# Fitting a minibinder to an RpiR-type protein

The target is an HTH rpiR-type domain-containing protein, or possibly one domain of it.

Target sequence: MVEELMNRYYENLNENDKLICKYIINNKDTCYKLSIDEFASKCNVSTTTLFRFAKKISLPGFSELKARLRLEVESRTNEKSDFLTTVTSSYHKLVEDIKNRDCDNIFENIYKSKRIIVFGSGYAQARVASEFKRIFLPTEKIIFNMHGYDMVDAVGKLAKEDDFVVIISLSGESKGVIKLAETLRLNGVKTLSITRMMNNSLAALCSENLYINSIQLPKEYILDYEISTPYFILIELLFLKYQKYLAQL

The starting binder has 71 residues and two main helices: HRSGWTKEELEILIELVKANMKAYREELEEVRNDDADDPDDEFVRQQIIEFLEDLIADDLENLEMFEEELQ

The predicted pose of the binder on its target:
């Protein structure tokens, strides 16, 4: 993805390069159609600046940048038209990612903790938190599934260094989960975030991070339906991997 | 103290759980009394009801555990 290249090489980008980044992000569906002159003009940069920008993000030139942007539009269009294939492919990718993820630090935190506190920030995430408690019941860990901002605020202040707090969110950007994570970090409490795969504020504050693939269904087909199955796949696999970790102690 | 909370902490948590359940029960009553003629609105209404009922059930479990440990 061109956005990934822009993020990877961001420290090499000057202010004019960042104008190009901003234009691309805000015009992802259309910018590939422009000539270099038109593109540079829209970005308020020279054509030389735009050509060098492509090389700064490790592309051979503007033609490759344009080709990649075109392919990304075509890929997004196909995803919108065949969501069942997109969803099932994302499940396969998630399973392989979790299978191969080194979770030893997460499992050490679970193993050493006296209790686990789990919180889901939305409707789907709250159900995932309840399932976490159910699935991890055989570990005989003390697990609290908490609800409501007053409870979250109180627990954030009362949690101790030998607690492990699991925070389940989609975006990781709500003020409530950020405030909780900030309080826990200041108190030296180990945390795990579970969010969609994006840079987010919650994950930046937490000791450990796990990610799911988030897929939004077209609203013309299903009103406000949020796919939550990836969270449940993650939690079940995490439990099974934890059992393997325990067997190796 | 099986939970790892002190008696003072348990008393705080019990008060908060009771307050949460009261708020959820009041919201649940309001949602149950809503009139929804559109099938899409009724589907959303039922999901909210199920969500609130799940929260109350979880809070009841936590409350029972906290109260038993406080004794």
């Amino acid at each position: 993805m061109v956005e990934e290249l822009m993020n990877r090489y961001y420290e090499n980008l000057n202010e004019n390069d960042k104008l190009i980044c901003k234009y691309i992000i805000n015009n992802k569906d259309t910018c590939y159609k422009l000539s270099i002159d038109e593109f540079a003009s829209k970005c308020n940069v020279s054509t030389t600046t735009l050509f060098r920008f492509a090389k700064k993000i490790s592309l051979p030139g503007f033609s490759e940048l344009k080709a990649r942007l075109r392919l990304e539009v075509e890929s997004r269009t196909n995803e919108k038209s065949d969501f069942l294939t997109t969803v099932t492919s994302s499940y396969h990718k998630l399973v392989e990612d979790i299978k191969n993820r080194d979770c030893d630090n997460i499992f050490e935190n679970i193993y050493k903790s006296k209790r686990i506190i789990v919180f889901g920030s939305g409707y789907a995430q709250a159900r995932v938190a309840s399932e976490f408690k159910r699935i991890f019941l055989p570990t005989e860990k003390i697990i609290f599934n908490m609800h409501g901002y007053d409870m979250v605020d109180a627990v954030g202040k009362l949690a101790k260094e030998d607690d492990f707090v699991v925070i389940i969110s989609l975006s990781g950007e709500s003020k409530g989960v950020i405030k909780l994570a900030e309080t826990l970090r200041l108190n030296g409490v180990k945390t795990l975030s579970i969010t969609r795969m994006m840079n987010n504020s919650l994950a930046a504050l937490c000791s450990e991070n796990l990610y799911i693939n988030s897929i939004q269904l077209p609203k013309e087909y299903i009103l406000d339906y949020e796919i939550s199955t990836p969270y449940f796949i993650l939690i079940e696999l995490l439990f099974l991997k934890y059992q393997k970790y325990l067997a190796q102690l | 103290h099986r939970s790892g909370w002190t008696k003072e902490e348990l008393e705080i948590l019990i008060e908060l759980v009771k307050a949460n359940m009261k708020a959820y029960r009041e919201e649940l009553e309001e949602v149950r009394n809503d009139d929804a003629d559109d099938p899409d609105d009724e589907f959303v209404r039922q999901q909210i009801i199920e969500f609130l009922e799940d929260l109350i059930a979880d809070d009841l479990e936590n409350l029972e555990m906290f109260e038993e440990e406080l004794q």

The site includes a largely hydrophobic patch around the target's Phe144, Met151 and Leu158, and a more polar stretch around Tyr123, Arg127 and His147. Nothing here is measured in a lab: structures and outcomes alike are computed. Each mutant is built on and compared with the incumbent, the best design so far, and replacements always refer to the binder.

## The first helix and the Met151 patch

Quick sanity check on Leu16Ala: gain, loss, or wash?

Result: A predicted gain, making this the incumbent. Leu16 packs against the target's Asp150 and Met151, which alanine only grazes. However, the binder's Ile12 now reaches target Leu158, while its Ala19 and Asn20 engage Asp150. The smaller side chain probably lets the helix settle closer.

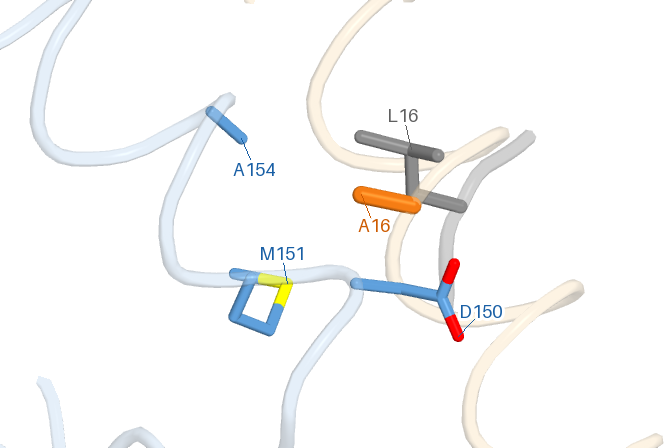
Leu16Ala beside target Asp150, Met151 and Ala154, with the old side chain gray, the new one orange and target residues blue. Each close-up shows one of several predicted models, with close polar atoms joined by dashes; only those that persist from model to model count as bonds in the text.

Would you keep Leu13Tyr/Arg45Lys or drop it?

Result: Drop it; predicted binding suffers. Tyr13 adds target Met146 and Met151 to leucine's contact with Leu158, and position 45 makes no steady contact either way. Hydrogen bonds to target His147 appear, but the binder's Trp5 loses Ile117 and its Asn20 loses the Asp150 backbone. The ring may crowd the patch, though neither replacement is tested alone.

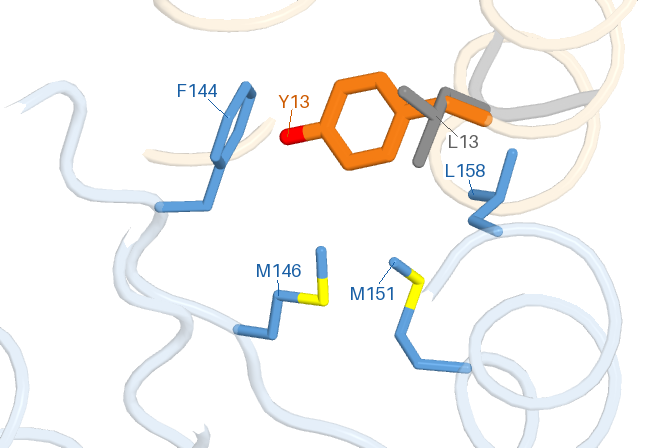
Leu13Tyr near target Phe144, Met146, Met151 and Leu158, with the old binder laid onto the new pose.

If we swap in Ala16Trp/Ala19Arg, does the binder hold onto the target any differently?

Result: Yes, its predicted hold is far weaker. Both alanines lie against target Asp150, and with two bulky replacements no reliable binding arrangement emerges. Crowding would fit the earlier preference for alanine at 16, but either change could be responsible.

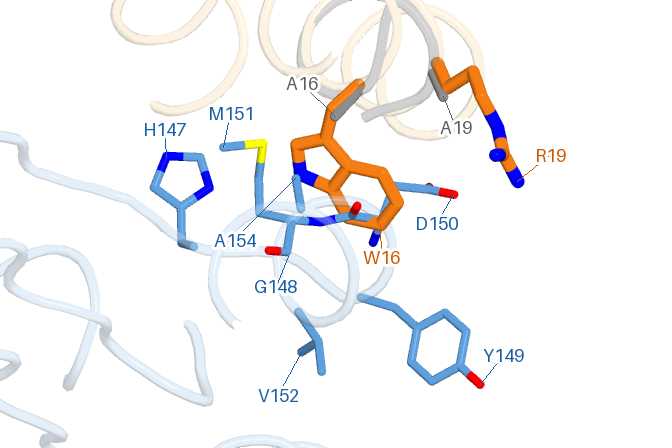
Ala16Trp/Ala19Arg laid onto the earlier design's pose, beside target His147, Asp150, Met151 and Ala154.

## The second helix, from Tyr123 to Asp224

Is Phe51His favourable or unfavourable for binding?

Result: Favourable in the prediction, so it joins Leu16Ala in the incumbent. Histidine keeps phenylalanine's packing against target Tyr123. Nearby, the binder's Asp54 now packs on that tyrosine, and its Asp58 gains a salt bridge to Arg127 and a hydrogen bond to His147. A smaller, polar ring may suit these charged surroundings better.

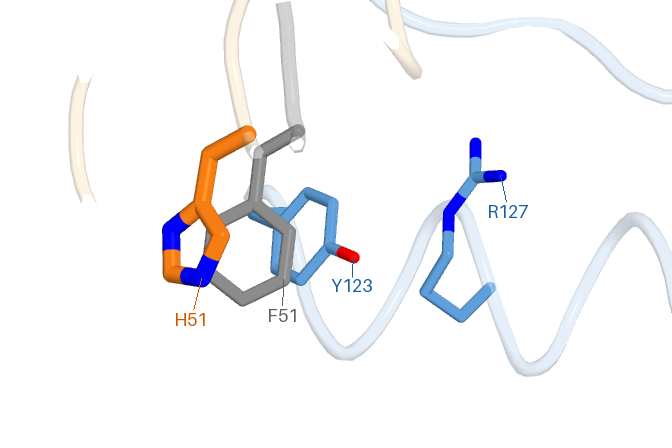
Phe51His with target Tyr123 and Arg127.

Would Val44Pro be expected to bind less well than the incumbent?

Result: Yes, weaker binding is predicted. Valine brushes target Asp224, whereas proline has no steady partner. Despite some new contacts elsewhere, the binder's Asp54 loses its packing and hydrogen bond with target Tyr123. Proline lacks a backbone NH and may distort the helix.

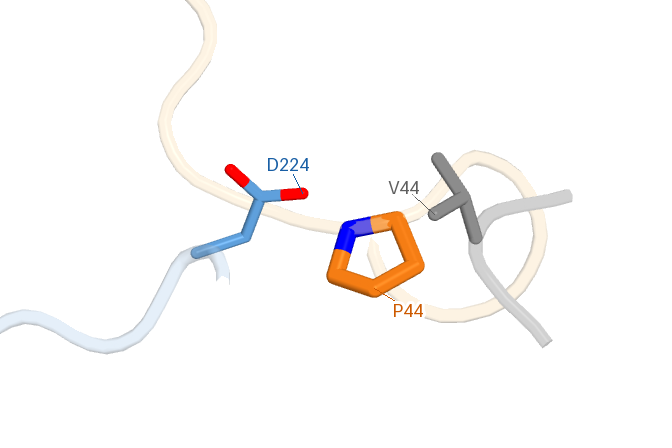
Val44Pro near target Asp224.

Does Phe43Tyr/Asp58Glu improve binding, or is it a liability?

Result: It's predicted to be a large liability. Position 43 gives up only a glancing contact with target Leu223. Glu58, however, loses aspartate's salt bridge to Arg127 and merely skims His147, which bonds to the binder's Asp59 instead. The longer acid may overshoot its partners, though the pairing leaves that unproven.

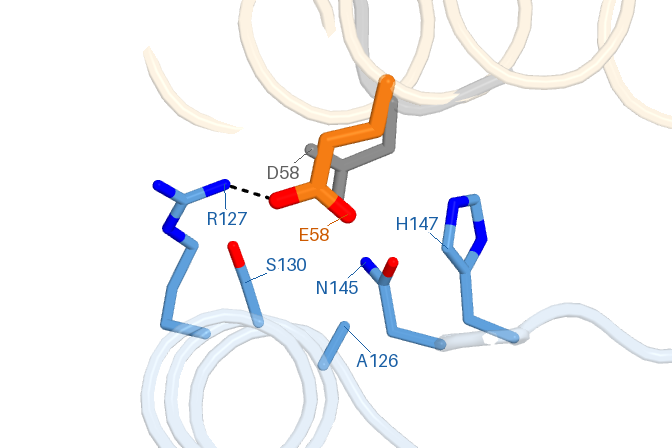
Asp58Glu among target Ala126, Arg127, Ser130, Asn145 and His147.

Quick check on Gln47His: gain, loss, or wash?

Result: A predicted wash, and the incumbent stays. Glutamine only just reaches target Asp224, and histidine makes no lasting contact, so little seems to be at stake in this exchange.

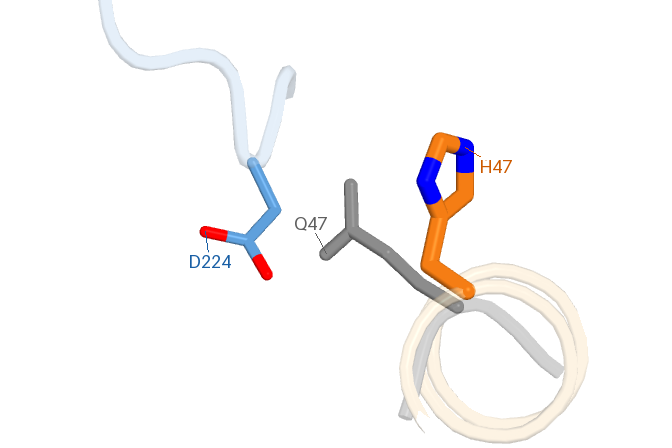
Gln47His near target Asp224.

Would you keep Asp58Arg or drop it?

Result: Drop it; predicted binding suffers badly. Arginine gives up the salt bridge to target Arg127 and pairs with Asp150 instead. The binder shifts, bringing its Asp59 near the like-charged Asp150 and breaking its Asn20 hydrogen bond to the His147 backbone. The new salt bridge apparently cannot repay the lost network.

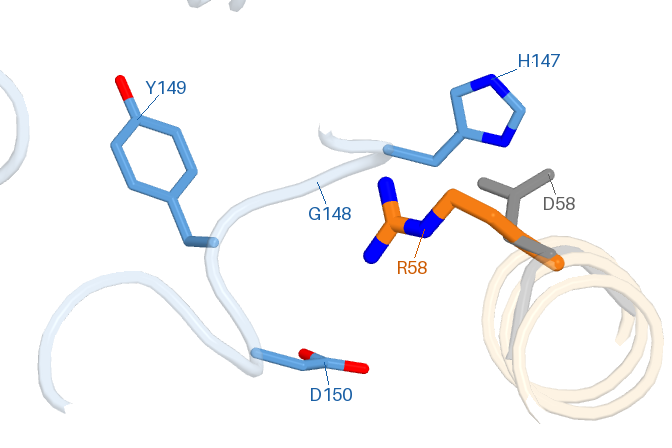
Asp58Arg with target His147, Gly148, Tyr149 and Asp150, the old binder laid onto the new pose.

With Asp54His, does the binder hold on any differently?

Result: Yes, it is predicted to hold less well. Aspartate packs on and hydrogen bonds to target Tyr123, while histidine leans on Arg127. The binder's Asp58 then trades its bonds to Arg127 and His147 for one to Ser130, suggesting that the two acids work together.

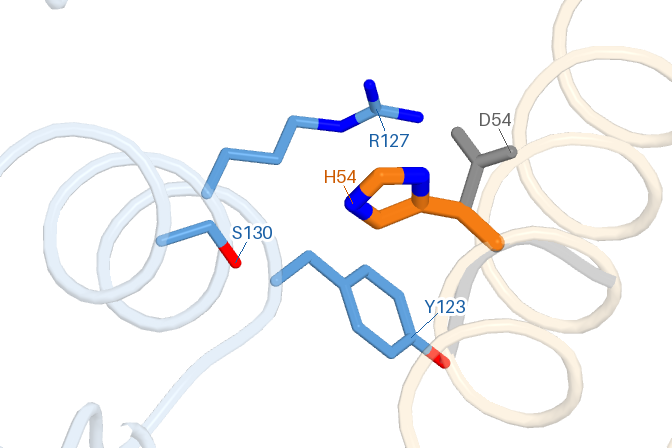
Asp54His with target Tyr123, Arg127 and Ser130.

Is Gln47Arg/Asp59Asn favourable or unfavourable?

Result: Favourable, as modelled, and both replacements enter the incumbent. Where glutamine hardly reaches target Asp224, the long, positive arginine forms a salt bridge and a hydrogen bond to its backbone. Asn59, like aspartate, only grazes target His147, while the binder's Asn20 swaps its bond to Asp150 for packing on Asp150 and Met151. Arg47 is the more visible explanation, but removing a charge at 59 could also matter.

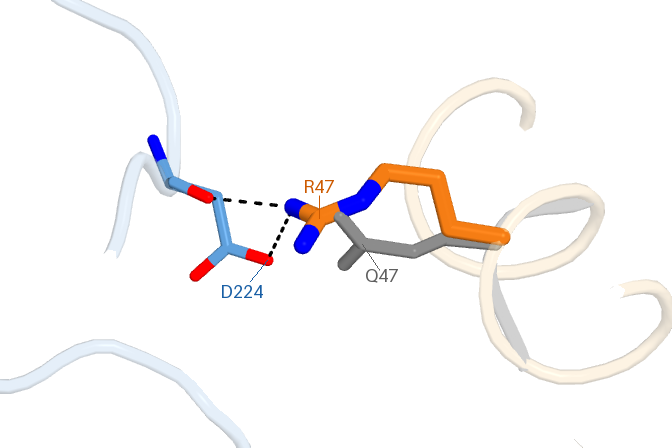
Gln47Arg with target Asp224, the old binder laid onto the new pose.

## Around His147 and the binder's N-terminal loop

Would Asp54His/Leu55Val be expected to bind less well than the incumbent?

Result: Yes, much weaker binding is predicted. His54 leaves target Tyr123 for Arg127 and Ser130. Leu55 spans Tyr123 and His147, but the shorter valine keeps only a trace of the His147 contact. The binder's Tyr24 also loses its hydrogen bond to His147.

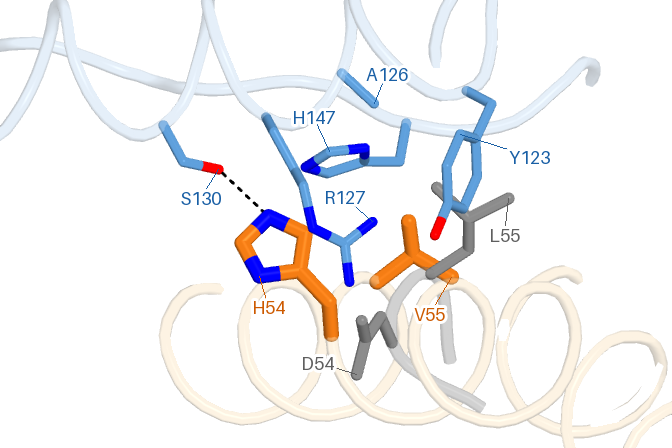
Asp54His/Leu55Val among target Tyr123, Ala126, Arg127, Ser130 and His147.

Does Ser3Thr/Leu55Val improve binding, or is it a liability?

Result: It's a large predicted liability. Thr3 makes a backbone hydrogen bond to target Arg115, which serine only brushes. Val55 loses both of leucine's partners, and the binder's Tyr24 again loses its bond to target His147. Valine, short and a poorer helix former, is the likelier cause, though it is not isolated.

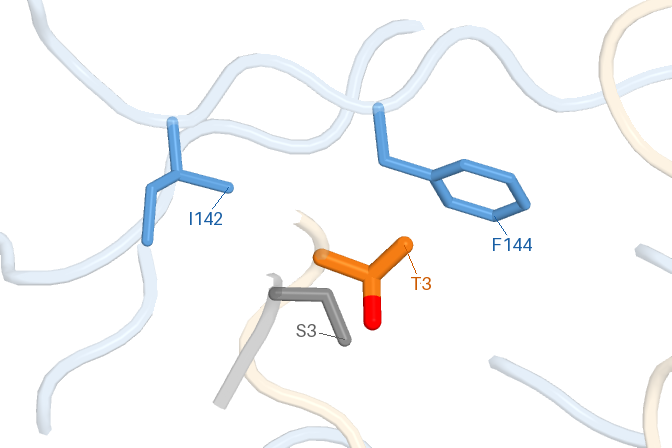
Ser3Thr near target Ile142 and Phe144.

Asp54His alone, on the present incumbent: gain, loss, or wash?

Result: A large predicted loss. Histidine again moves from target Tyr123 to Arg127, and the binder's Asp58 again loses its salt bridge. Its Arg47 also loses the bond to target Asp224's backbone. This replacement could therefore account for the Asp54His/Leu55Val result by itself.

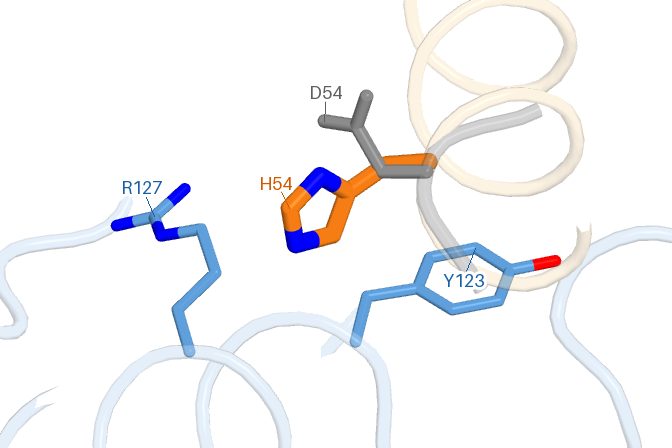
Asp54His with target Tyr123 and Arg127.

Would you keep Tyr24Phe or drop it?

Result: Drop it; predicted binding falls sharply. Tyrosine packs on and hydrogen bonds to target His147, while phenylalanine rests against Gly148 instead. The binder's Asn20 loses its packing on Asp150 and Met151, and its Asp54 loses the bond to Tyr123. The hydroxyl seems to help position both helices.

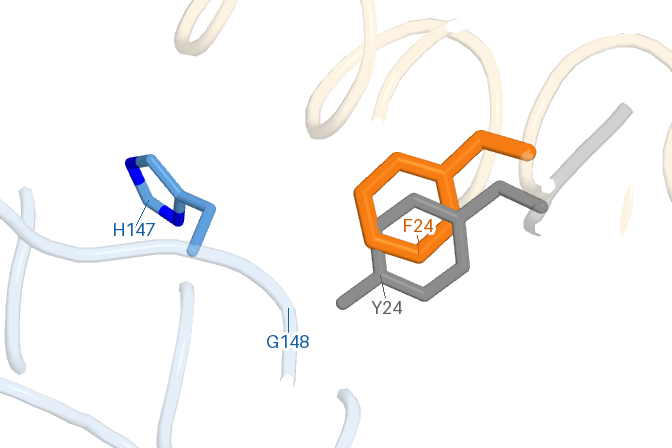
Tyr24Phe with target His147 and Gly148.

If we swap in Arg32Lys/Leu55Val, does the binder's hold change?

Result: Yes, the predicted hold is far weaker, and no dependable bound structure is found. Arg32 has no steady target contact to lose, whereas Leu55 packs on target Tyr123 and His147. Suspicion again falls on valine, although it never appears alone.

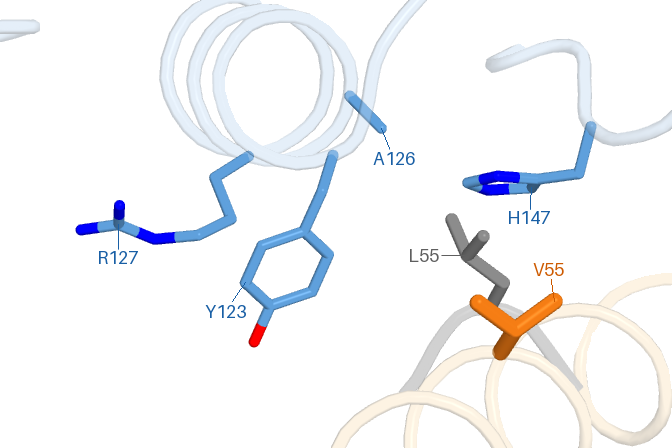
Leu55Val near target Tyr123, Ala126, Arg127 and His147.

## The whole interface

The best design is Leu16Ala/Gln47Arg/Phe51His/Asp59Asn, predicted to bind far better than the start, with a confidently modelled interface.

Final sequence: HRSGWTKEELEILIEAVKANMKAYREELEEVRNDDADDPDDEFVRQRIIEHLEDLIADNLENLEMFEEELQ

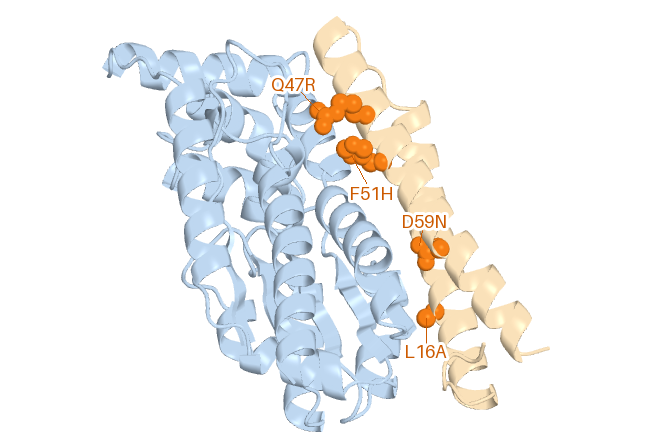
The final complex, with the target pale blue, the binder pale orange and side chains that differ from the start as orange spheres.

Its modelled interface also extends beyond the starting one. The binder's Glu30 and Asp34 form salt bridges with target Arg52, its Asp41 hydrogen bonds to Ser63, and its Val44 and Ile48 pack on the target's own Phe51. The local contacts of the four replacements do not explain this extension.

## What the target wants

On the hydrophobic patch, the predictions favor a close fit, with alanine at binder position 16. The binder's Trp5, Ile12, Leu13, Val17 and Phe66 supply the packing on target Phe144, Met151 and Leu158. Added bulk at 13, or at 16 and 19, fares poorly, though only tested in pairs.

Around target Tyr123, Arg127 and His147, they favor precise polar chemistry from the binder: a tyrosine hydroxyl at 24, histidine at 51, short acids at 54 and 58, and probably leucine's reach at 55. Arginine at 47, facing target Asp224, is favored together with asparagine at 59.

They argue against proline at 44, histidine at 54, arginine at 58 and phenylalanine at 24, and less conclusively against glutamate at 58 and valine at 55.